Substitutions in an antibody Fv designed against an Mrr domain protein

The target is a restriction endonuclease type IV Mrr domain-containing protein, possibly one domain of it (residues unprefixed): MASKSKAKGNRFEKECVDIAEQHGFAAKRAWGSDGRSLGMSPEVDIIVDYLLNEDTSRTMKVQCKVRKSIASYLLPPDDCDITLIKQDRGEIYATIRYKDLLELIQLTFQLNK

The starting Fv (heavy chain H:, light chain L:, each numbered sequentially) is: VH: QVQLQQSGADLVRPGASVKLSCTASGFISITDKIHWVKQRPEQGLEWIGRILLSLLSPKYAPKFQDKATLTADTSSNTAYLQLSSLTSEDTAVYYCGRFGIKDSWGQGTTLTVSS VL: DIVMTQSQKLMSTSVGDRVSITCKASQIVDDYVAWYQQKPGQSPKPLIYLASYRFTGVPDRFTGSGSGTDFTLTINNVQSDDLADYFCLQEYGLPLTFGAGTKLELK

This is the structural model for those sequences.
């Protein structure tokens, strides 16, 4: 009876953890093996530890969503590194390829160590 | 899951030095650190320091700056805690550990400093 | 150094009770607090990270809460297996520092 949509989300979360680990970060899902939340906010799907510098470890709390399609204006086109998005009178948000974000975090550590 | 195996109990005399070991099984990532912790019954847990394995870079609590030396051998995934100029105050259980989101502790090494 | 204070050194309880163990940081540590359980002769066992996230395999009767400076580990429906020492750790900055611990025992 488990939905295909839930199984797809679980596989995507594991994929995101695997990618972070491949880039040298410690990462895990914020959900137990039985599908229960391990803690507070249900919006946090994975957690990624990184180094800001040699002295300072910090944690990135990540929501993971997978959809059949995403509006193209939300995604960076091939020639762009980032797309900036704003609702009128709202905050500015950025979309970036996940691997590019992880590489920027790695570079930040290299520069600050 | 990374498992941490520590060296066996040790009995040493005051004034000597000792080198305790902690071997990690599993993987080494750029973020891997090995932490060391001292525990005495009435003193609780004291963080000695940690070594960042990717850079072999140690950091120490100020209290242990002149007592402890942290090193590692990445070829054997082994971290070392060297304690110098031993006194009875160094009698304790010493743990190695990973902290953060993939937390694990070694089984502990009992060090006894006695004449 | 960041001081982690556990004001209760000893707490007496009964099986089935709800117990709250507190930890106060001397400065803001956001949510970079972990909780550990330790039984005599054993290594510390991790319970909670980031103030409120359970490690895999930790029963859901253990909950962590708080942010900033004030943190709580709550044990609902205490079991006899839960009788142990409990301590917090701040991971916000070096040197890492532990609370002095709270011993949980049966009445």

All structures and outcomes described here are computed predictions, and none has been checked by experiment.

(1) H:Ile30Val, H:Lys33Tyr and L:Leu94Ser together are predicted to be severely damaging. In the starting design, H:Ile30 rests on target Gly24, H:Lys33 hydrogen-bonds to Ser57, and L:Leu94 lies against Asp55. The mutant cannot be placed reliably on the target, so its contacts offer no explanation. The starting design remains the running best.

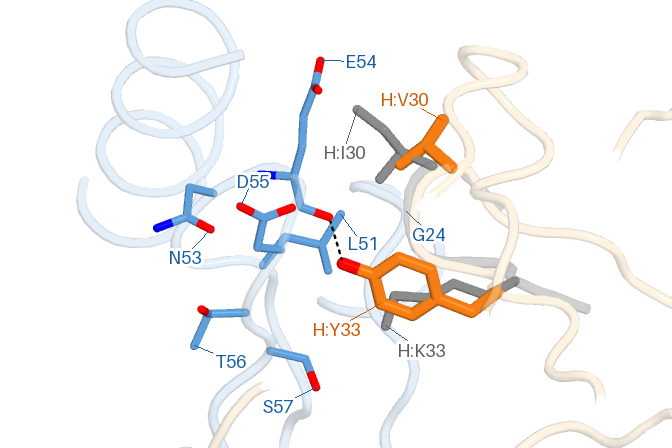
H:Lys33Tyr and H:Ile30Val near target Gly24, Leu51 and Ser57, with old side chains in gray, new ones in orange and target residues in blue. In every panel, a dashed line is a polar contact in that particular model; some don't hold up in repeat predictions, and the text doesn't count them.

(2) H:Gly100Ser with L:Asp31Glu is predicted to be advantageous. In CDR-H3, a glycine that only grazes target Asp49 becomes a serine that hydrogen-bonds to it. In CDR-L1, the salt bridge to Lys61 fades to a marginal contact, and H:Ser29 loses its bond to the Gly24 backbone. The new hydrogen bond is a plausible benefit, although neither substitution is tested alone. Both are carried forward.

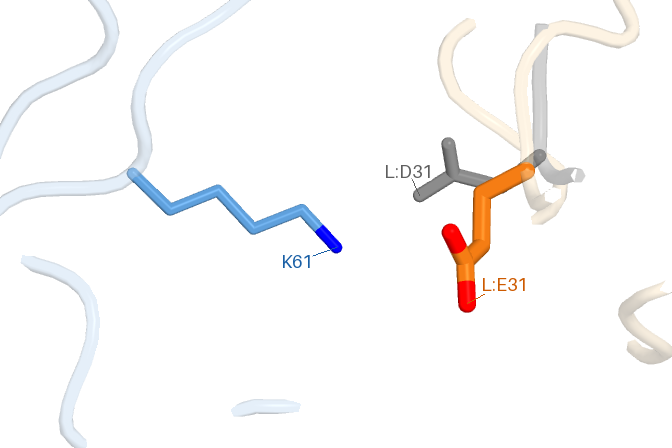
L:Asp31Glu beside target Lys61.

(3) For H:Thr31Lys, H:Leu52Thr and L:Tyr49Trp, the predicted effect is strongly damaging. H:Lys31 still meets target Leu51, but the smaller, polar H:Thr52 gives up the leucine's packing against Leu51 and Glu54. Framework residue L:Trp49 keeps Ile47 and trades Lys28 for Asp49. H:Ile30 also lets go of Gly24. These losses may outweigh gains such as a salt bridge from H:Arg50 to Asp55.

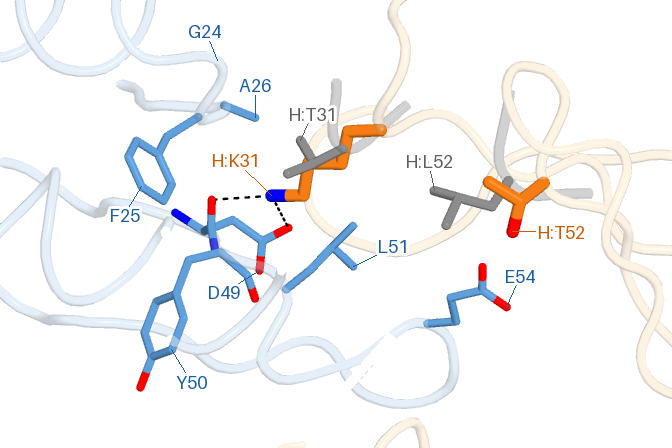
H:Thr31Lys and H:Leu52Thr with target Gly24, Leu51 and Glu54.

(4) The mutant carrying H:Lys59Arg and H:Ile101Tyr is predicted to be damaging. The arginine pairs with target Glu54 as well as Asp55. The CDR-H3 tyrosine covers the same patch as isoleucine (Ala26 to Lys28, Ile47 and Asp49), exchanging a backbone hydrogen bond to Lys28 for bonds to the Ala26 and Ala27 backbone. However, H:Lys102 loses its salt bridge to Glu21, and light-chain packing on Lys28 and Ile47 thins, suggesting that the bulky ring may displace its neighbours.

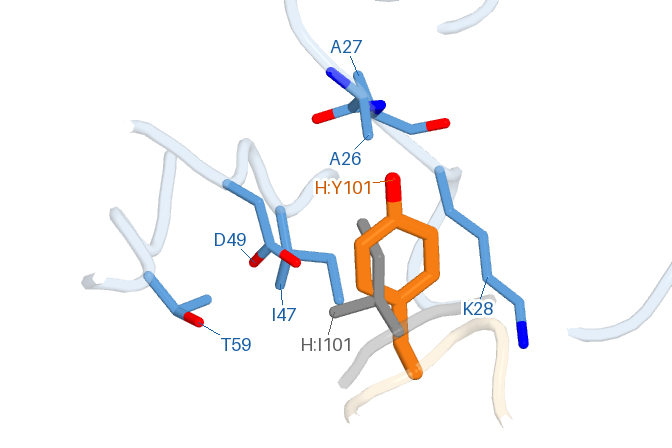
H:Ile101Tyr among target Ala26, Ala27, Lys28, Ile47 and Asp49.

(5) Combining H:Ser54Gly, H:Ser100Asn, L:Tyr32Glu and L:Leu96Tyr is predicted to be highly damaging. In the running best, H:Ser100 bonds to target Asp49, while L:Tyr32 lies along Arg58 and Thr59 and bonds to the Thr59 backbone. The other two positions make no lasting contact. Removing the aromatic ring could be costly, but no dependable complex emerges to show this.

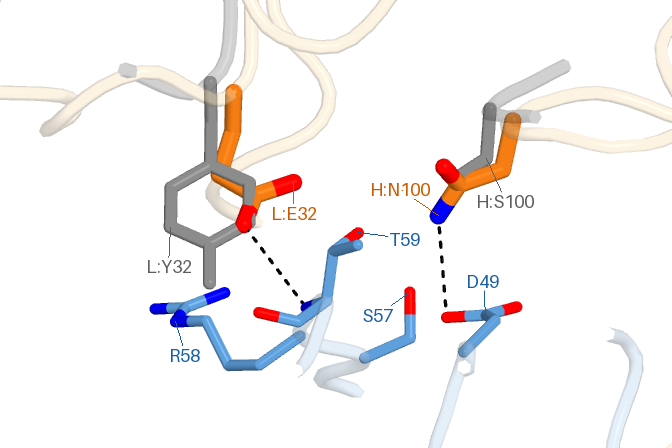
L:Tyr32Glu and H:Ser100Asn with target Asp49, Arg58 and Thr59.

(6) H:Ile101Gln, H:Lys102Asn, L:Tyr32Asp and L:Leu94Tyr are predicted to be severely damaging as a set. They put a polar side chain where H:Ile101 meets target Ile47, remove the charge paired with Glu21, take away the ring on Arg58 and Thr59, and enlarge the residue beside Asp55. The mutant's binding mode is uncertain, and any of these could contribute.

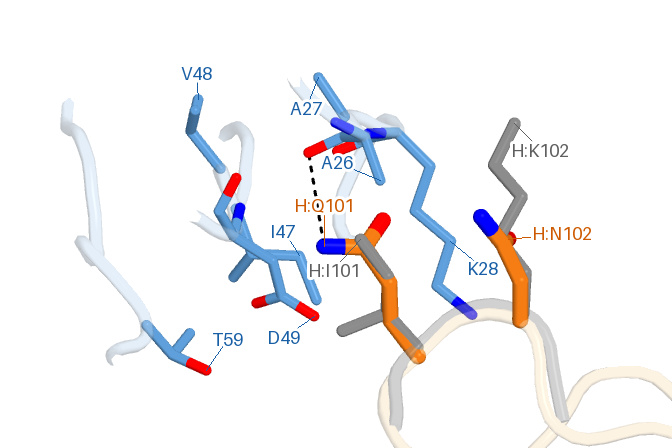
H:Ile101Gln and H:Lys102Asn near target Ala26, Lys28, Ile47 and Asp49.

(7) H:Ile30Asp, H:Leu55Glu, L:Tyr53Met and L:Glu91Gln are jointly predicted to be advantageous, and this mutant becomes the running best. Where the CDR-L2 tyrosine touches target Gly39 and Ile47, methionine reaches Leu38, Met40 and Ile47, a nonpolar cluster that should suit its flexible side chain. H:Glu55 gives up contact with Phe109 and gains a salt bridge to Lys113, despite lying near the like-charged Glu54. H:Asp30 preserves the backbone bond to Gly24, and L:Gln91 stays peripheral. L:Tyr49 replaces H:Ser100 in bonding to Asp49. The individual contributions cannot be separated.

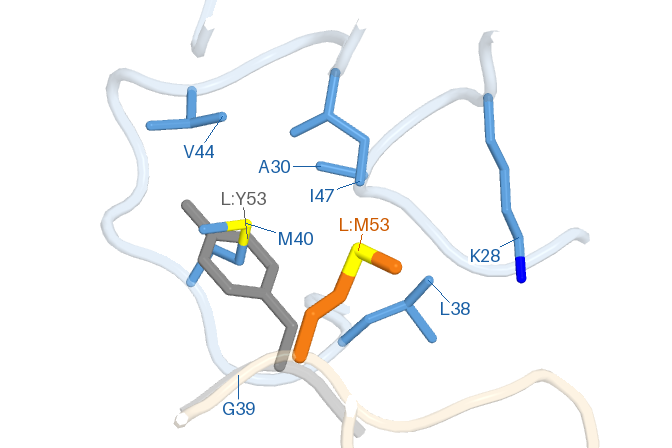
L:Tyr53Met with target Leu38, Gly39, Met40 and Ile47.

(8) With H:Lys59Ile, H:Ser100Gly, L:Tyr32Phe and L:Arg54Tyr, the predicted result is very damaging. In the running best, H:Lys59 pairs with target Asp55, L:Tyr32 bonds to the Thr59 backbone and L:Arg54 to that of Ser37, whereas H:Ser100 only brushes Asp49. The substitutions remove the polar groups behind those bonds, a possible cause that the mutant's unreliable placement leaves unconfirmed.

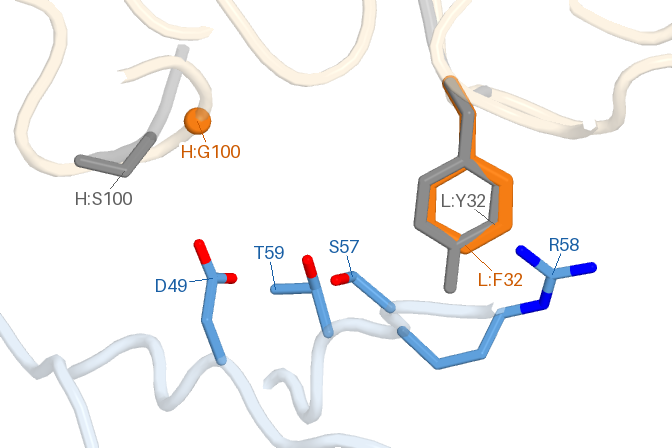
L:Tyr32Phe and H:Ser100Gly, superimposed on the earlier design's pose, with target Asp49, Arg58 and Thr59.

(9) The light-chain set L:Tyr32His, L:Tyr49His, L:Leu50Thr and L:Met53Gln is predicted to be strongly damaging. The replaced residues cover target Leu38, Met40, Ile47, Asp49, Arg58, Thr59 and Lys61. Every replacement is more polar, so poorer hydrophobic packing is a reasonable inference, though there is no trustworthy model of the new contacts.

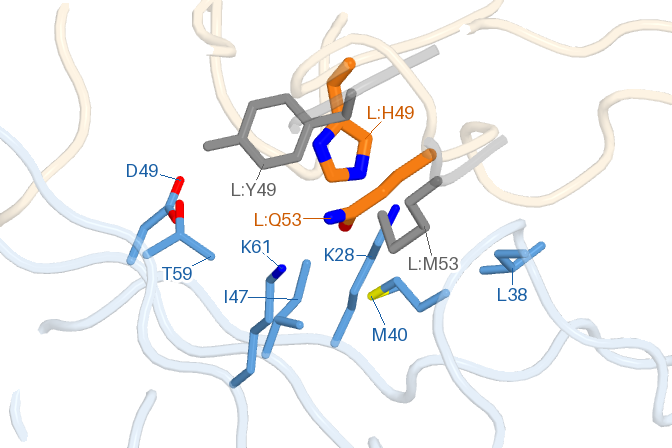
L:Met53Gln and L:Tyr49His near target Leu38, Met40, Ile47 and Asp49.

(10) Introducing H:Glu55Leu, L:Tyr32Arg and L:Met53Phe is predicted to be severely damaging. H:Leu55 still touches target Lys113 but cannot form a salt bridge. L:Arg32 bonds to Ser57 in place of the tyrosine's contacts with Arg58 and Thr59. L:Phe53 keeps the methionine's partners and adds Lys28 and Ala30, while L:Tyr49 loses its packing on Ile47 and Asp49. Wider contact at one position apparently does not offset the losses elsewhere.

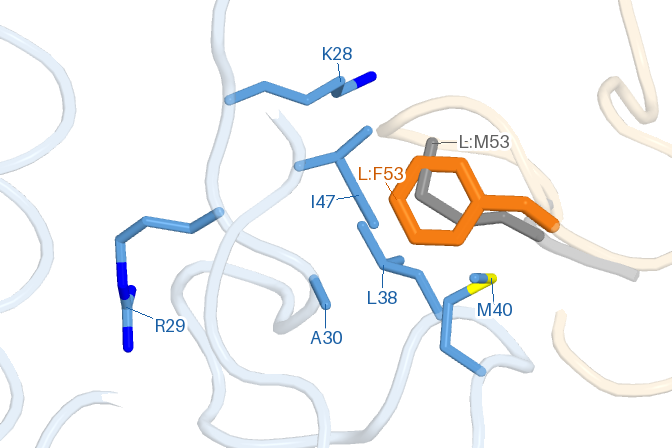
L:Met53Phe among target Lys28, Ala30, Leu38, Met40 and Ile47.

(11) For H:Lys33Leu, L:Tyr49Thr and L:Ser52Ile, the predicted effect is advantageous, and all three join the running best. L:Ile52 settles against target Met40, which serine scarcely reaches, extending the nonpolar contact of CDR-L2. H:Leu33 forfeits the bond to Ser57, and L:Thr49 withdraws from Ile47 and Asp49, but H:Ser100 regains its bond to Asp49 and H:Thr31 adds one to the Gly24 backbone. The old contacts at H:33 and L:49 therefore seem dispensable in this combination.

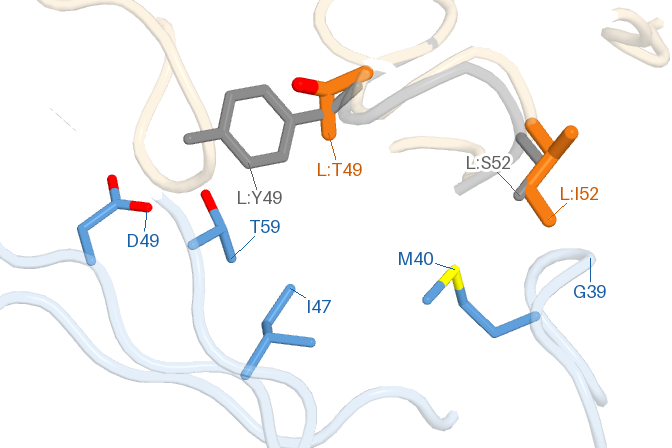
L:Ser52Ile and L:Tyr49Thr with target Met40, Ile47 and Asp49.

(12) H:Leu52Trp paired with L:Met53Val is predicted to be highly damaging. Tryptophan retains target Leu51 and Phe109 and adds Glu54, while H:Glu55 loses its packing against Lys113. In the running best, L:Met53 spans Lys28, Ala30, Leu38, Met40 and Ile47, whereas the short valine reaches only Met40. That loss is the more visible explanation, but a cost from the tryptophan cannot be excluded.

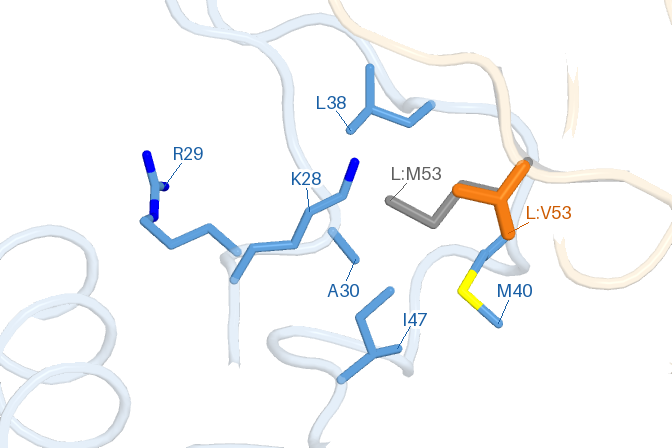
L:Met53Val with target Lys28, Ala30, Leu38, Met40 and Ile47.

(13) H:Glu55Leu, L:Ile52Ser, L:Met53Tyr and L:Tyr92Arg together are predicted to be very damaging. The first three restore starting residues, sacrificing respectively the salt bridge to target Lys113, close packing on Met40, and contact with Lys28 and Ala30. In CDR-L3, L:Arg92 keeps its backbone bond and packing with Arg58 but brings two positive charges together, probably a further penalty.

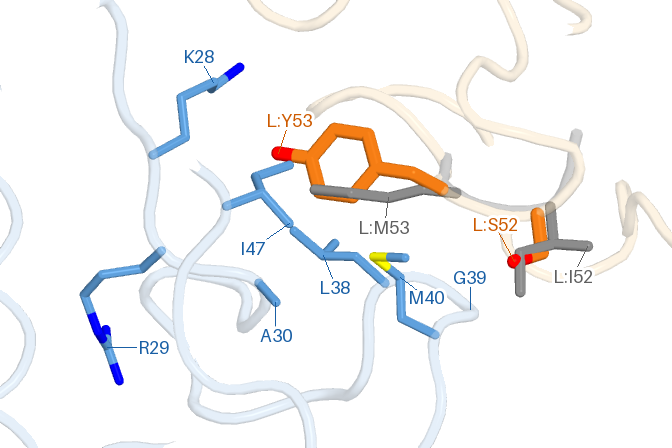
L:Met53Tyr and L:Ile52Ser near target Lys28, Leu38, Met40 and Ile47.

(14) H:Phe27Arg and H:Ser29Leu are predicted to be tolerated, with essentially no change. The original CDR-H1 residues only skim target Glu21 and Gly24 to Ala26, and neither replacement makes a persistent contact, which fits positions at the rim of the interface. Neither substitution is kept.

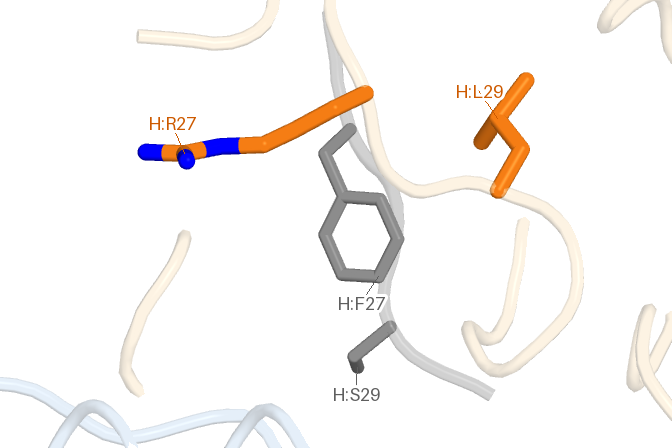
H:Ser29Leu and H:Phe27Arg, with the earlier binder superimposed on the new pose and no target residue near enough to draw.

(15) H:Ser29Leu combined with L:Tyr92Lys is predicted to be damaging, leaving the running best unchanged. Here H:Leu29 does rest on target Glu21 and Ala26, while H:Ile101 loses contact with Val48. L:Lys92 maintains the contacts with Arg58 but places a like charge beside it. Because H:Ser29Leu is tolerated in mutant 14, repulsion at L:92 is the likelier cause.

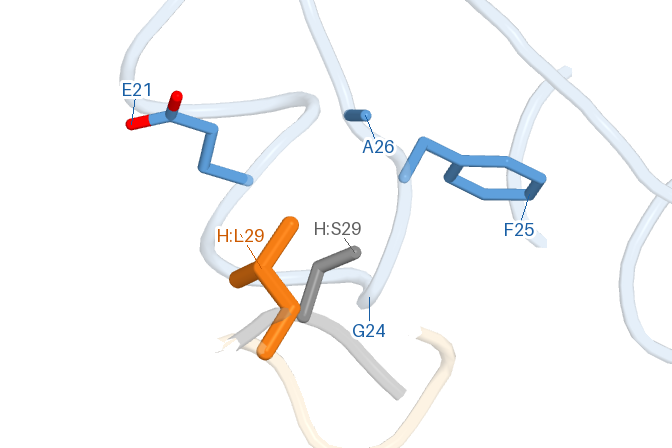
H:Ser29Leu with target Glu21, Gly24, Phe25 and Ala26.

The best design overall is mutant 11, which is predicted to be far better than the start. It carries H:Ile30Asp, H:Lys33Leu, H:Leu55Glu, H:Gly100Ser, L:Asp31Glu, L:Tyr49Thr, L:Ser52Ile, L:Tyr53Met and L:Glu91Gln.

Its sequence is: VH: QVQLQQSGADLVRPGASVKLSCTASGFISDTDLIHWVKQRPEQGLEWIGRILLSELSPKYAPKFQDKATLTADTSSNTAYLQLSSLTSEDTAVYYCGRFSIKDSWGQGTTLTVSS VL: DIVMTQSQKLMSTSVGDRVSITCKASQIVDEYVAWYQQKPGQSPKPLITLAIMRFTGVPDRFTGSGSGTDFTLTINNVQSDDLADYFCLQQYGLPLTFGAGTKLELK

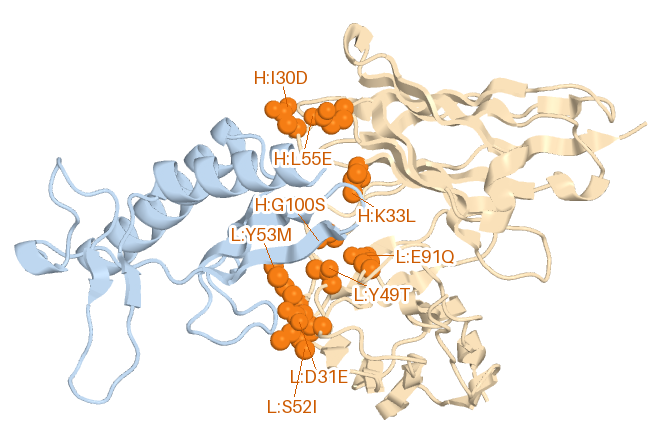
The final complex, with the target in pale blue, the binder in pale orange and side chains that differ from the start as orange spheres.

Since every mutant combines substitutions, preferences at single positions are inferences. The predictions favor aliphatic side chains on the target's nonpolar patches: a long, flexible L:Met53 across Leu38, Met40 and Ile47, L:Ile52 on Met40, H:Ile101 on the strands around Lys28 and Ile47, and H:Leu52 on Leu51 and Phe109. Around these, they favor complementary charges, with H:Glu55 facing Lys113, H:Lys59 facing Asp55, H:Lys102 facing Glu21 and, in the final model, L:Glu31 facing Lys61. The favored design also hydrogen-bonds to Asp49 through the small H:Ser100, engages the target backbone through H:Asp30, H:Thr31, L:Tyr32 and L:Arg54, and keeps tyrosines at L:32 and L:92 against Arg58.

The predictions disfavor combinations that replace L:Tyr32, put a positive charge at L:92, exchange H:Ile101 or H:Leu52 for polar or bulky aromatic residues, or make L:53 short, polar or aromatic. The rim positions H:27 and H:29 appear more permissive.